User: The target is a Yippee domain-containing protein from Streptosporangiales: MTKPETSRARRRQATRIMPAFNGLTLSEPFTCPNCHQHYGQVIQFTYGYVRQIDYEIGDTIVWEFGPPDDEGVPEAGRVYVEAILEGACSHCGRLLPWPRSAFEIELRKDAIVAARPGIHHMTHTREDRWVVAEP

The starting minibinder, our first reference, is: MLILRQTLDDDGIAELIFDDEENGRRIIIIVRGNVVTATAEDENGNVLDEDTYILSVEVPPERHIRVGYPAAHWYYRLLQERLRR

Where do they meet?

Expert: Binder strand 1 pairs with the target's backbone at Gly93 and Leu95, and strand 5 pairs at Arg16 and Met18. The binder's helix covers target Met18, Phe21, Ile84 and Leu95, while its Arg63 and Arg66 reach an acidic patch formed by target Asp54 and Glu86. All structures and outcomes here are computed, not measured.

User: If the reference acquires F18W and R82K, which way does binding move?

Expert: Downward, the prediction says. Binder Trp18 still rests against target Leu95, and Lys82 keeps a positive charge beside target Arg16, so the contacts don't explain the drop.

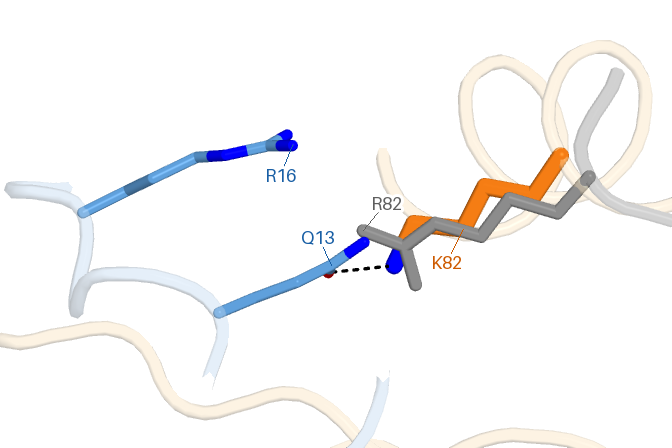
R82K near target Gln13 and Arg16, with the old side chain gray, the new orange and the target blue. Here and below, any dashes link polar atoms that lie close in one sampled model; the description keeps to bonds found in a majority of the models.

User: What happens with L2E, Y69D, R77V and L78M?

Expert: Predicted binding gets far weaker, with no reliable placement. In the reference, Tyr69 lies against target Gly87 and Arg77 against target Trp98. An aspartate near target Glu86 may be repelled, but no mutation is isolated.

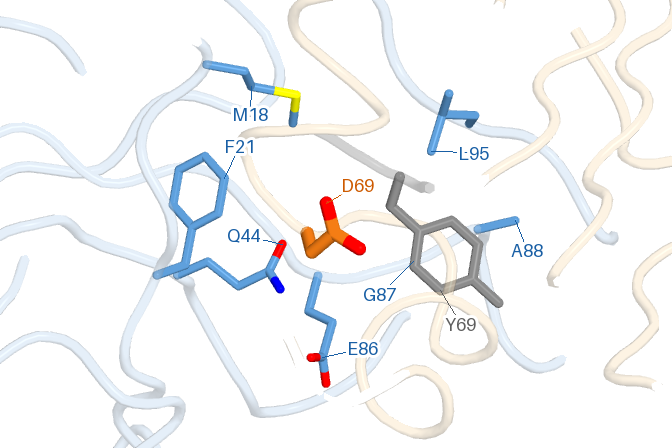
Y69D overlaid on the reference pose, near target Glu86, Gly87 and Ala88.

User: Would E50L and L55R change binding?

Expert: Yes, it is predicted to be far weaker, and the docking becomes uncertain. Binder Glu50 has no steady partner, whereas Leu55 touches target Met18, a nonpolar neighbor that probably suits arginine poorly.

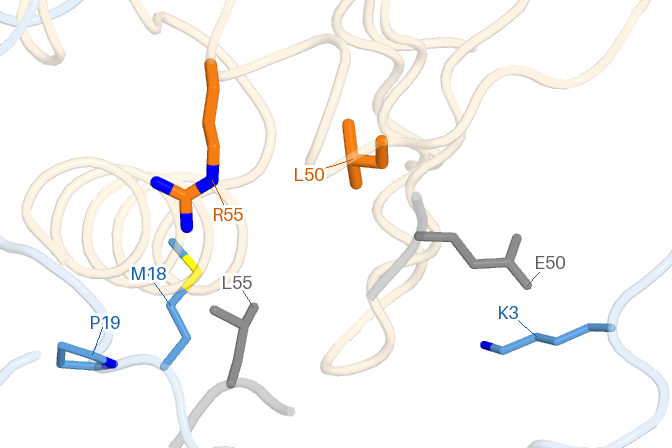
L55R and E50L overlaid on the reference pose, with target Lys3, Met18 and Pro19.

User: How does the design with L2A and A72M compare?

Expert: It closely matches the reference in predicted affinity. Binder Met72 reaches target Leu95, but Ala2 only grazes target Gly93, and Ile3 loses its backbone hydrogen bond there. Gain and loss may cancel.

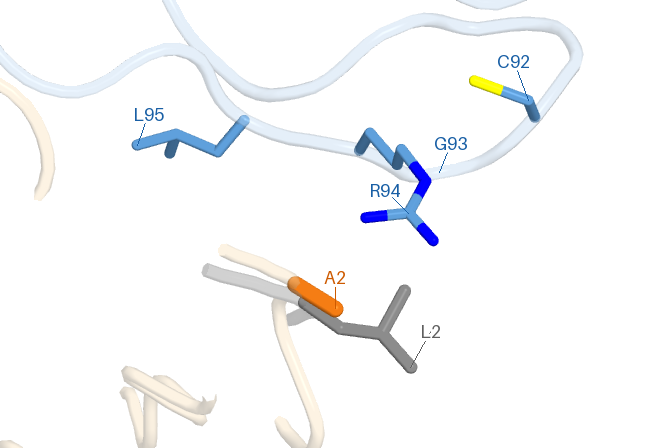
L2A beside target Cys92, Gly93 and Leu95.

User: Suppose we make I3V, E50A, R66I and R77H. Where does binding go?

Expert: Probably nowhere; the prediction stays flat. Binder Ile66 trades salt bridges with target Asp54 and Glu86 for nonpolar contact with Phe21, which may compensate. Binder Val3 keeps its strand pairing but loses packing, and His77 only brushes target Trp98.

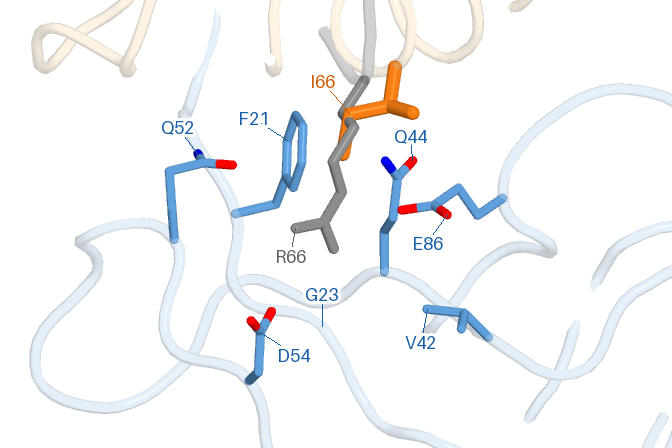
R66I among target Phe21, Gln44, Asp54 and Glu86.

User: What if we go with L2Q and H73I?

Expert: Predicted binding is roughly unchanged. Binder Gln2 adds hydrogen bonds to the backbone of target Cys92 and Gly93, while Ile73 keeps target Leu95 but loses Ile84.

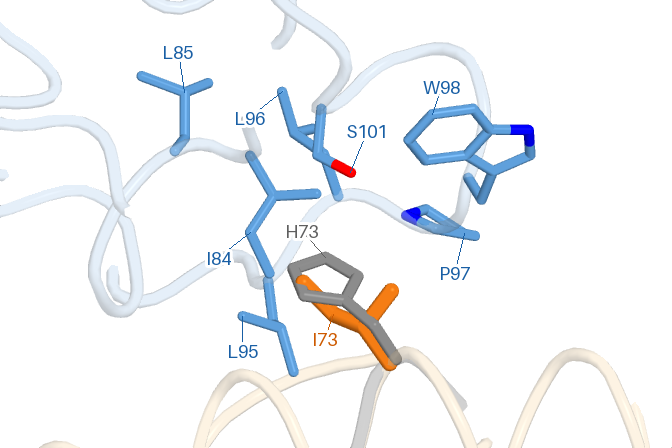
H73I near target Ile84, Leu95 and Trp98.

User: Would V36T, I54N, R66K and H73F make a difference?

Expert: Yes, modelled binding is weaker. Binder Asn54 keeps its backbone bonds but loses isoleucine's packing against target Thr15 and Ile17. Lys66 bridges to target Glu86 but no longer Asp54, and Phe73 leaves target Leu95 for Pro97 and Trp98. Any of these could contribute.

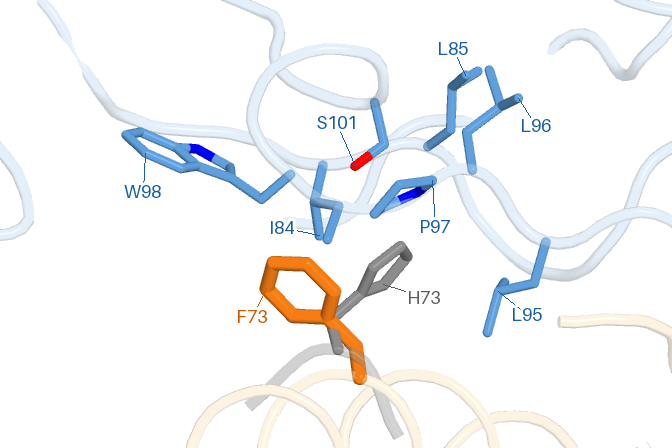
H73F near target Ile84, Leu95, Pro97 and Trp98.

User: How does I54L with L55R measure up?

Expert: It falls far short in predicted affinity. Binder Leu54 loses target Thr15, and although Arg55 touches target Met18 and Ala20, neighboring Ser56 loses its backbone bond to Met18. Both designs containing L55R fare badly, suggesting arginine disturbs this strand pairing.

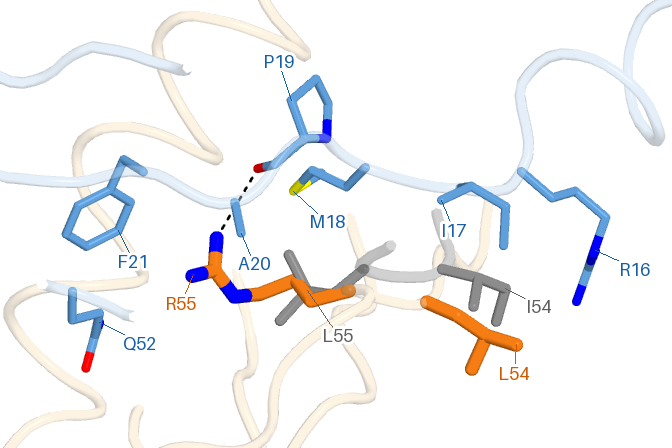
I54L and L55R along target Ile17, Met18 and Ala20.

User: Which direction would T52G and R66D take binding?

Expert: Sharply downward in the prediction, leaving no dependable pose. Aspartate would face target Asp54 and Glu86, the acids that binder Arg66 pairs with, so repulsion is plausible. Glycine may also loosen strand 5.

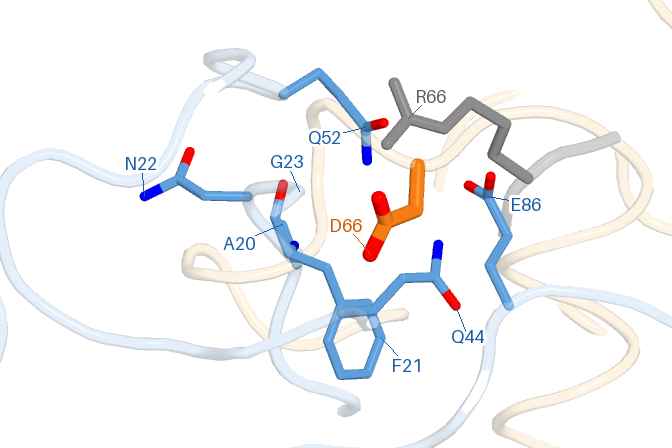
R66D overlaid on the reference pose, near target Phe21, Gln44 and Glu86.

User: What happens with N46E, D49E, S56E and W74E?

Expert: Predicted binding improves, and this becomes the reference. Binder Glu56 keeps the backbone bond to target Met18 and exchanges serine's hydrogen bond to Ala20 for packing along Ile17 and Pro19. Binder Leu78 gains target Arg16. That packing may help, but Glu56 nears target Glu71 and Glu74 gives up tryptophan's contacts with target Met18 and Pro19, so the explanation is incomplete.

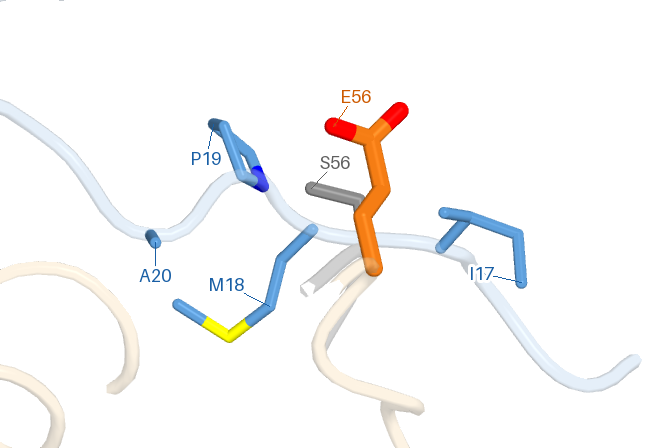
S56E beside target Ile17, Met18, Pro19 and Ala20.

User: Would V59I, V67P, H73R and R82I alter binding?

Expert: Yes, it is expected to be much weaker, with no trustworthy pose. Proline may distort the helix where binder Val67 meets target Met18, and Arg73 would bring charge to target Ile84 and Leu95.

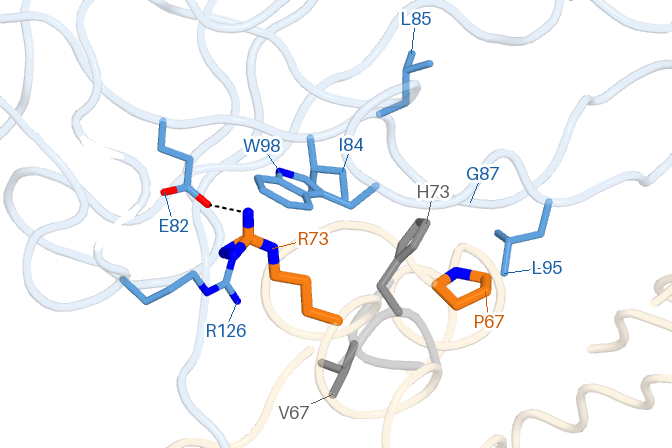
H73R and V67P with target Ile84, Leu95, Trp98 and Arg126.

User: How does a design with M1I, I54F, V57F and A72N compare?

Expert: It falls far below the reference in the prediction and cannot be placed reliably. Binder Ile54 and Val57 sit against target Ile17 and Arg51, respectively, in the reference, but without a pose the cause stays unclear.

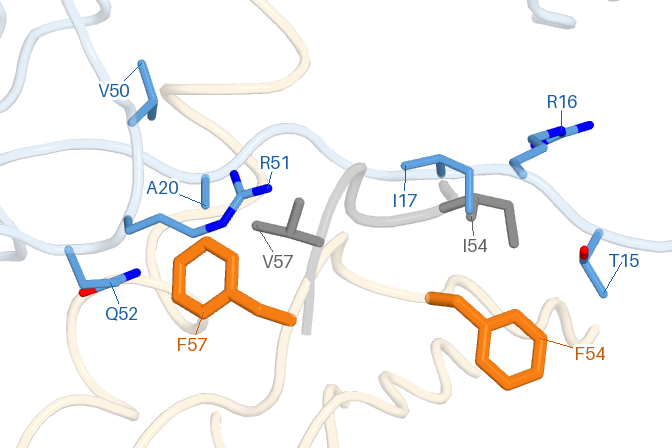
I54F and V57F with target Thr15, Ile17 and Arg51.

User: If the reference takes P70R and A72I, where does binding move?

Expert: Upward, by prediction, and both are carried forward. Binder Pro70 touches target Phe21 and Gln44; Arg70 lies against Met18 and Phe21, presumably using its long nonpolar stem. Ile72 only skims target Leu95. Binder Arg63 also gains a hydrogen bond to target Gln52, and Glu74 now reaches target Met18. Neither mutation can be credited alone.

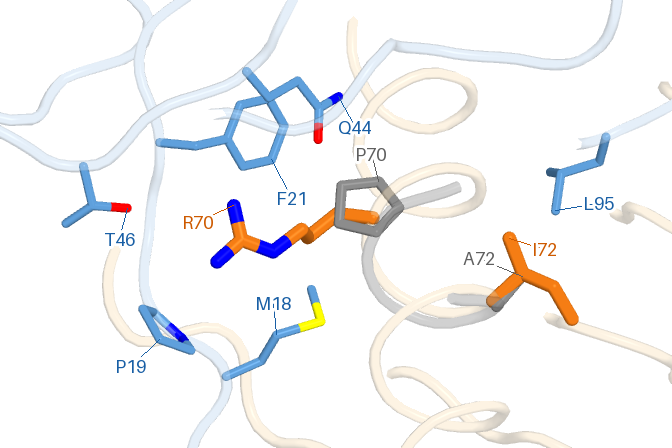
P70R and A72I with target Met18, Phe21, Gln44 and Leu95.

User: What do E49D and L78I do?

Expert: They improve predicted binding, giving a new reference. Binder position 49 returns to aspartate and loses a contact with target Arg12, while Ile78 meets target Arg16 as leucine does. These contacts don't account for the gain.

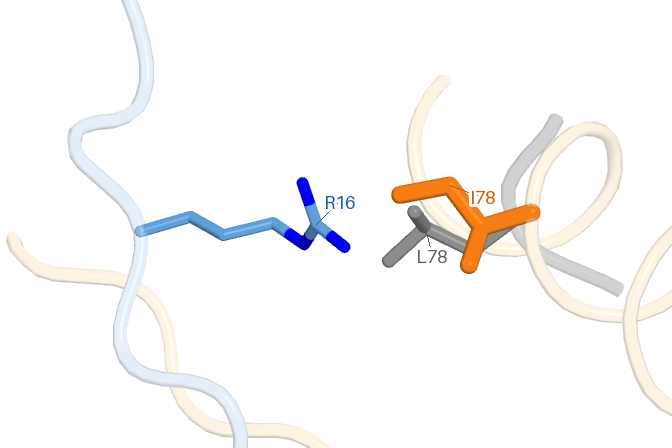
L78I beside target Arg16.

User: Would the binder behave differently with L2I, I3L, E21P and Y53F?

Expert: No, computed binding is essentially the same. Binder Pro21 loses the salt bridge to target Arg94, which suggests it is dispensable. Leu3 keeps the backbone bond to target Gly93, and Phe53 covers target Arg16 and Met18 without tyrosine's hydroxyl.

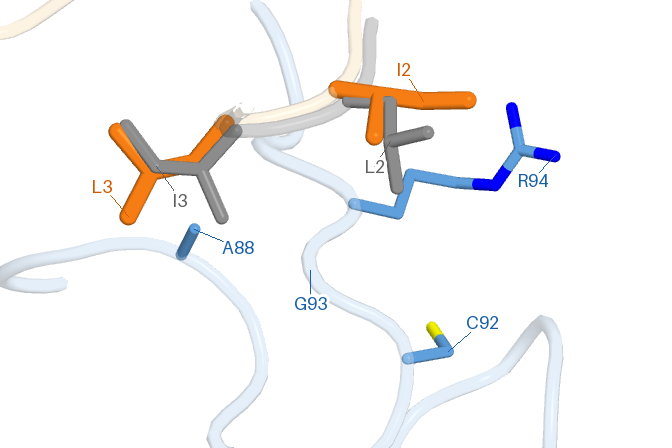
I3L and L2I beside target Ala88, Cys92, Gly93 and Arg94.

User: How do E50Q, V57L, V59Q and H73S fare together?

Expert: They fall far short in predicted affinity, although Gln59 adds a hydrogen bond to target Gln52. Binder Ser73, Leu57 and Glu74 lose target Leu95, Ala20 and Met18, respectively. Lost nonpolar contact may outweigh the polar gain.

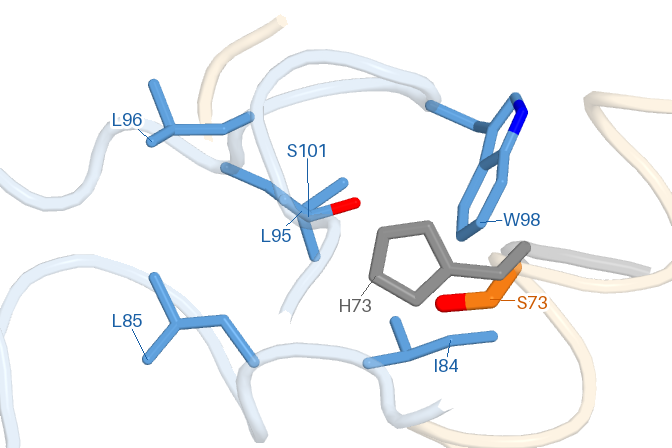
H73S near target Ile84, Leu95 and Trp98.

User: With T52F and E56V, which way would binding go?

Expert: Downward, according to the model. Binder Phe52 adds contact with target Gln13, but Val56 loses the backbone bond to target Met18, and binder Ala71 also loses Met18. A looser hold on that methionine may be the cost.

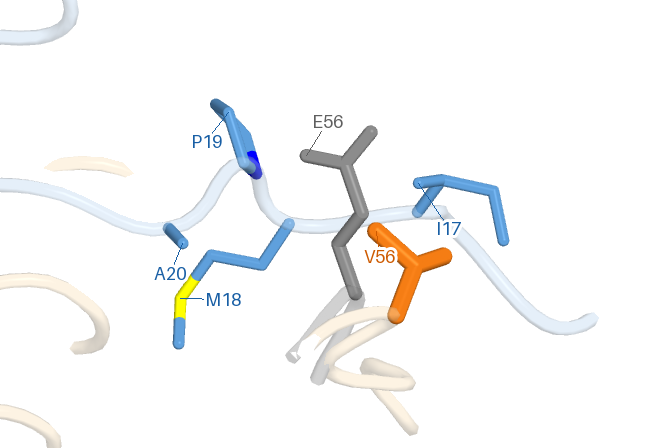
E56V beside target Ile17, Met18 and Pro19.

User: What happens if we choose V57W and R82Y?

Expert: Predicted binding hardly changes. Binder Trp57 adds target Gln52, and Tyr82 touches target Arg11 while removing a like charge near Arg16. Binder Val59 loses Gln52, however, and Glu56 loses both its bond to target Met18 and its unfavorable approach to Glu71. The effects may balance.

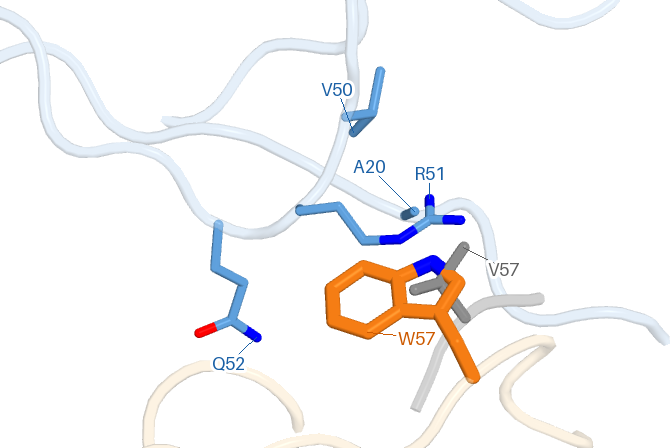
V57W near target Ala20, Arg51 and Gln52.

User: Would I54Y and R66I shift binding?

Expert: No, not appreciably in the prediction. Binder Tyr54 keeps its strand pairing while switching from target Ile17 to Thr15. Ile66 again loses the salt bridges but retains contact with target Phe21 and Glu86 and the backbone's bond to Gln44.

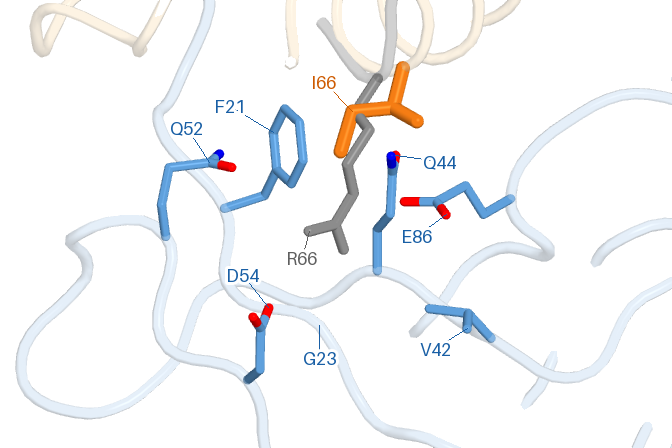
R66I among target Phe21, Gln44, Asp54 and Glu86.

User: Which design comes out best, and what does this target want?

Expert: The best carries N46E, S56E, P70R, A72I, W74E and L78I, and is predicted to bind far better than the start, with a confidently modelled interface: MLILRQTLDDDGIAELIFDDEENGRRIIIIVRGNVVTATAEDENGEVLDEDTYILEVEVPPERHIRVGYRAIHEYYRILQERLRR

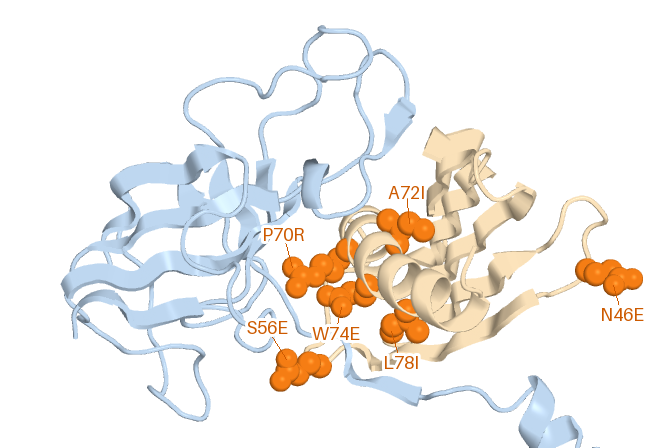
The final complex, target pale blue and binder pale orange, with mutated side chains as orange spheres.

The predictions favor backbone pairing on both sides of the site: binder positions 1 and 3 with target Leu95 and Gly93, and positions 52, 54 and 56 with target Arg16 and Met18. Conservative changes at binder positions 3 and 53 appear tolerated.

They also favor surrounding target Met18 and Phe21 with nonpolar atoms, from binder Tyr53, Leu55, Val67 and Ala71 and probably the stems of Arg70 and Glu74. Binder Tyr69, Ile72 and His73 cover target Leu95, Glu56 lies along target Ile17, and Ile78 meets target Arg16. At the acidic patch, binder Arg63 holds target Gln52 and Asp54, while position 66 accepts arginine or isoleucine.

The clearest thing to avoid is arginine at binder position 55. Aspartate at 66 or 69, proline at 67, and serine or arginine at 73 also appear in designs predicted to be far weaker, though always alongside other mutations.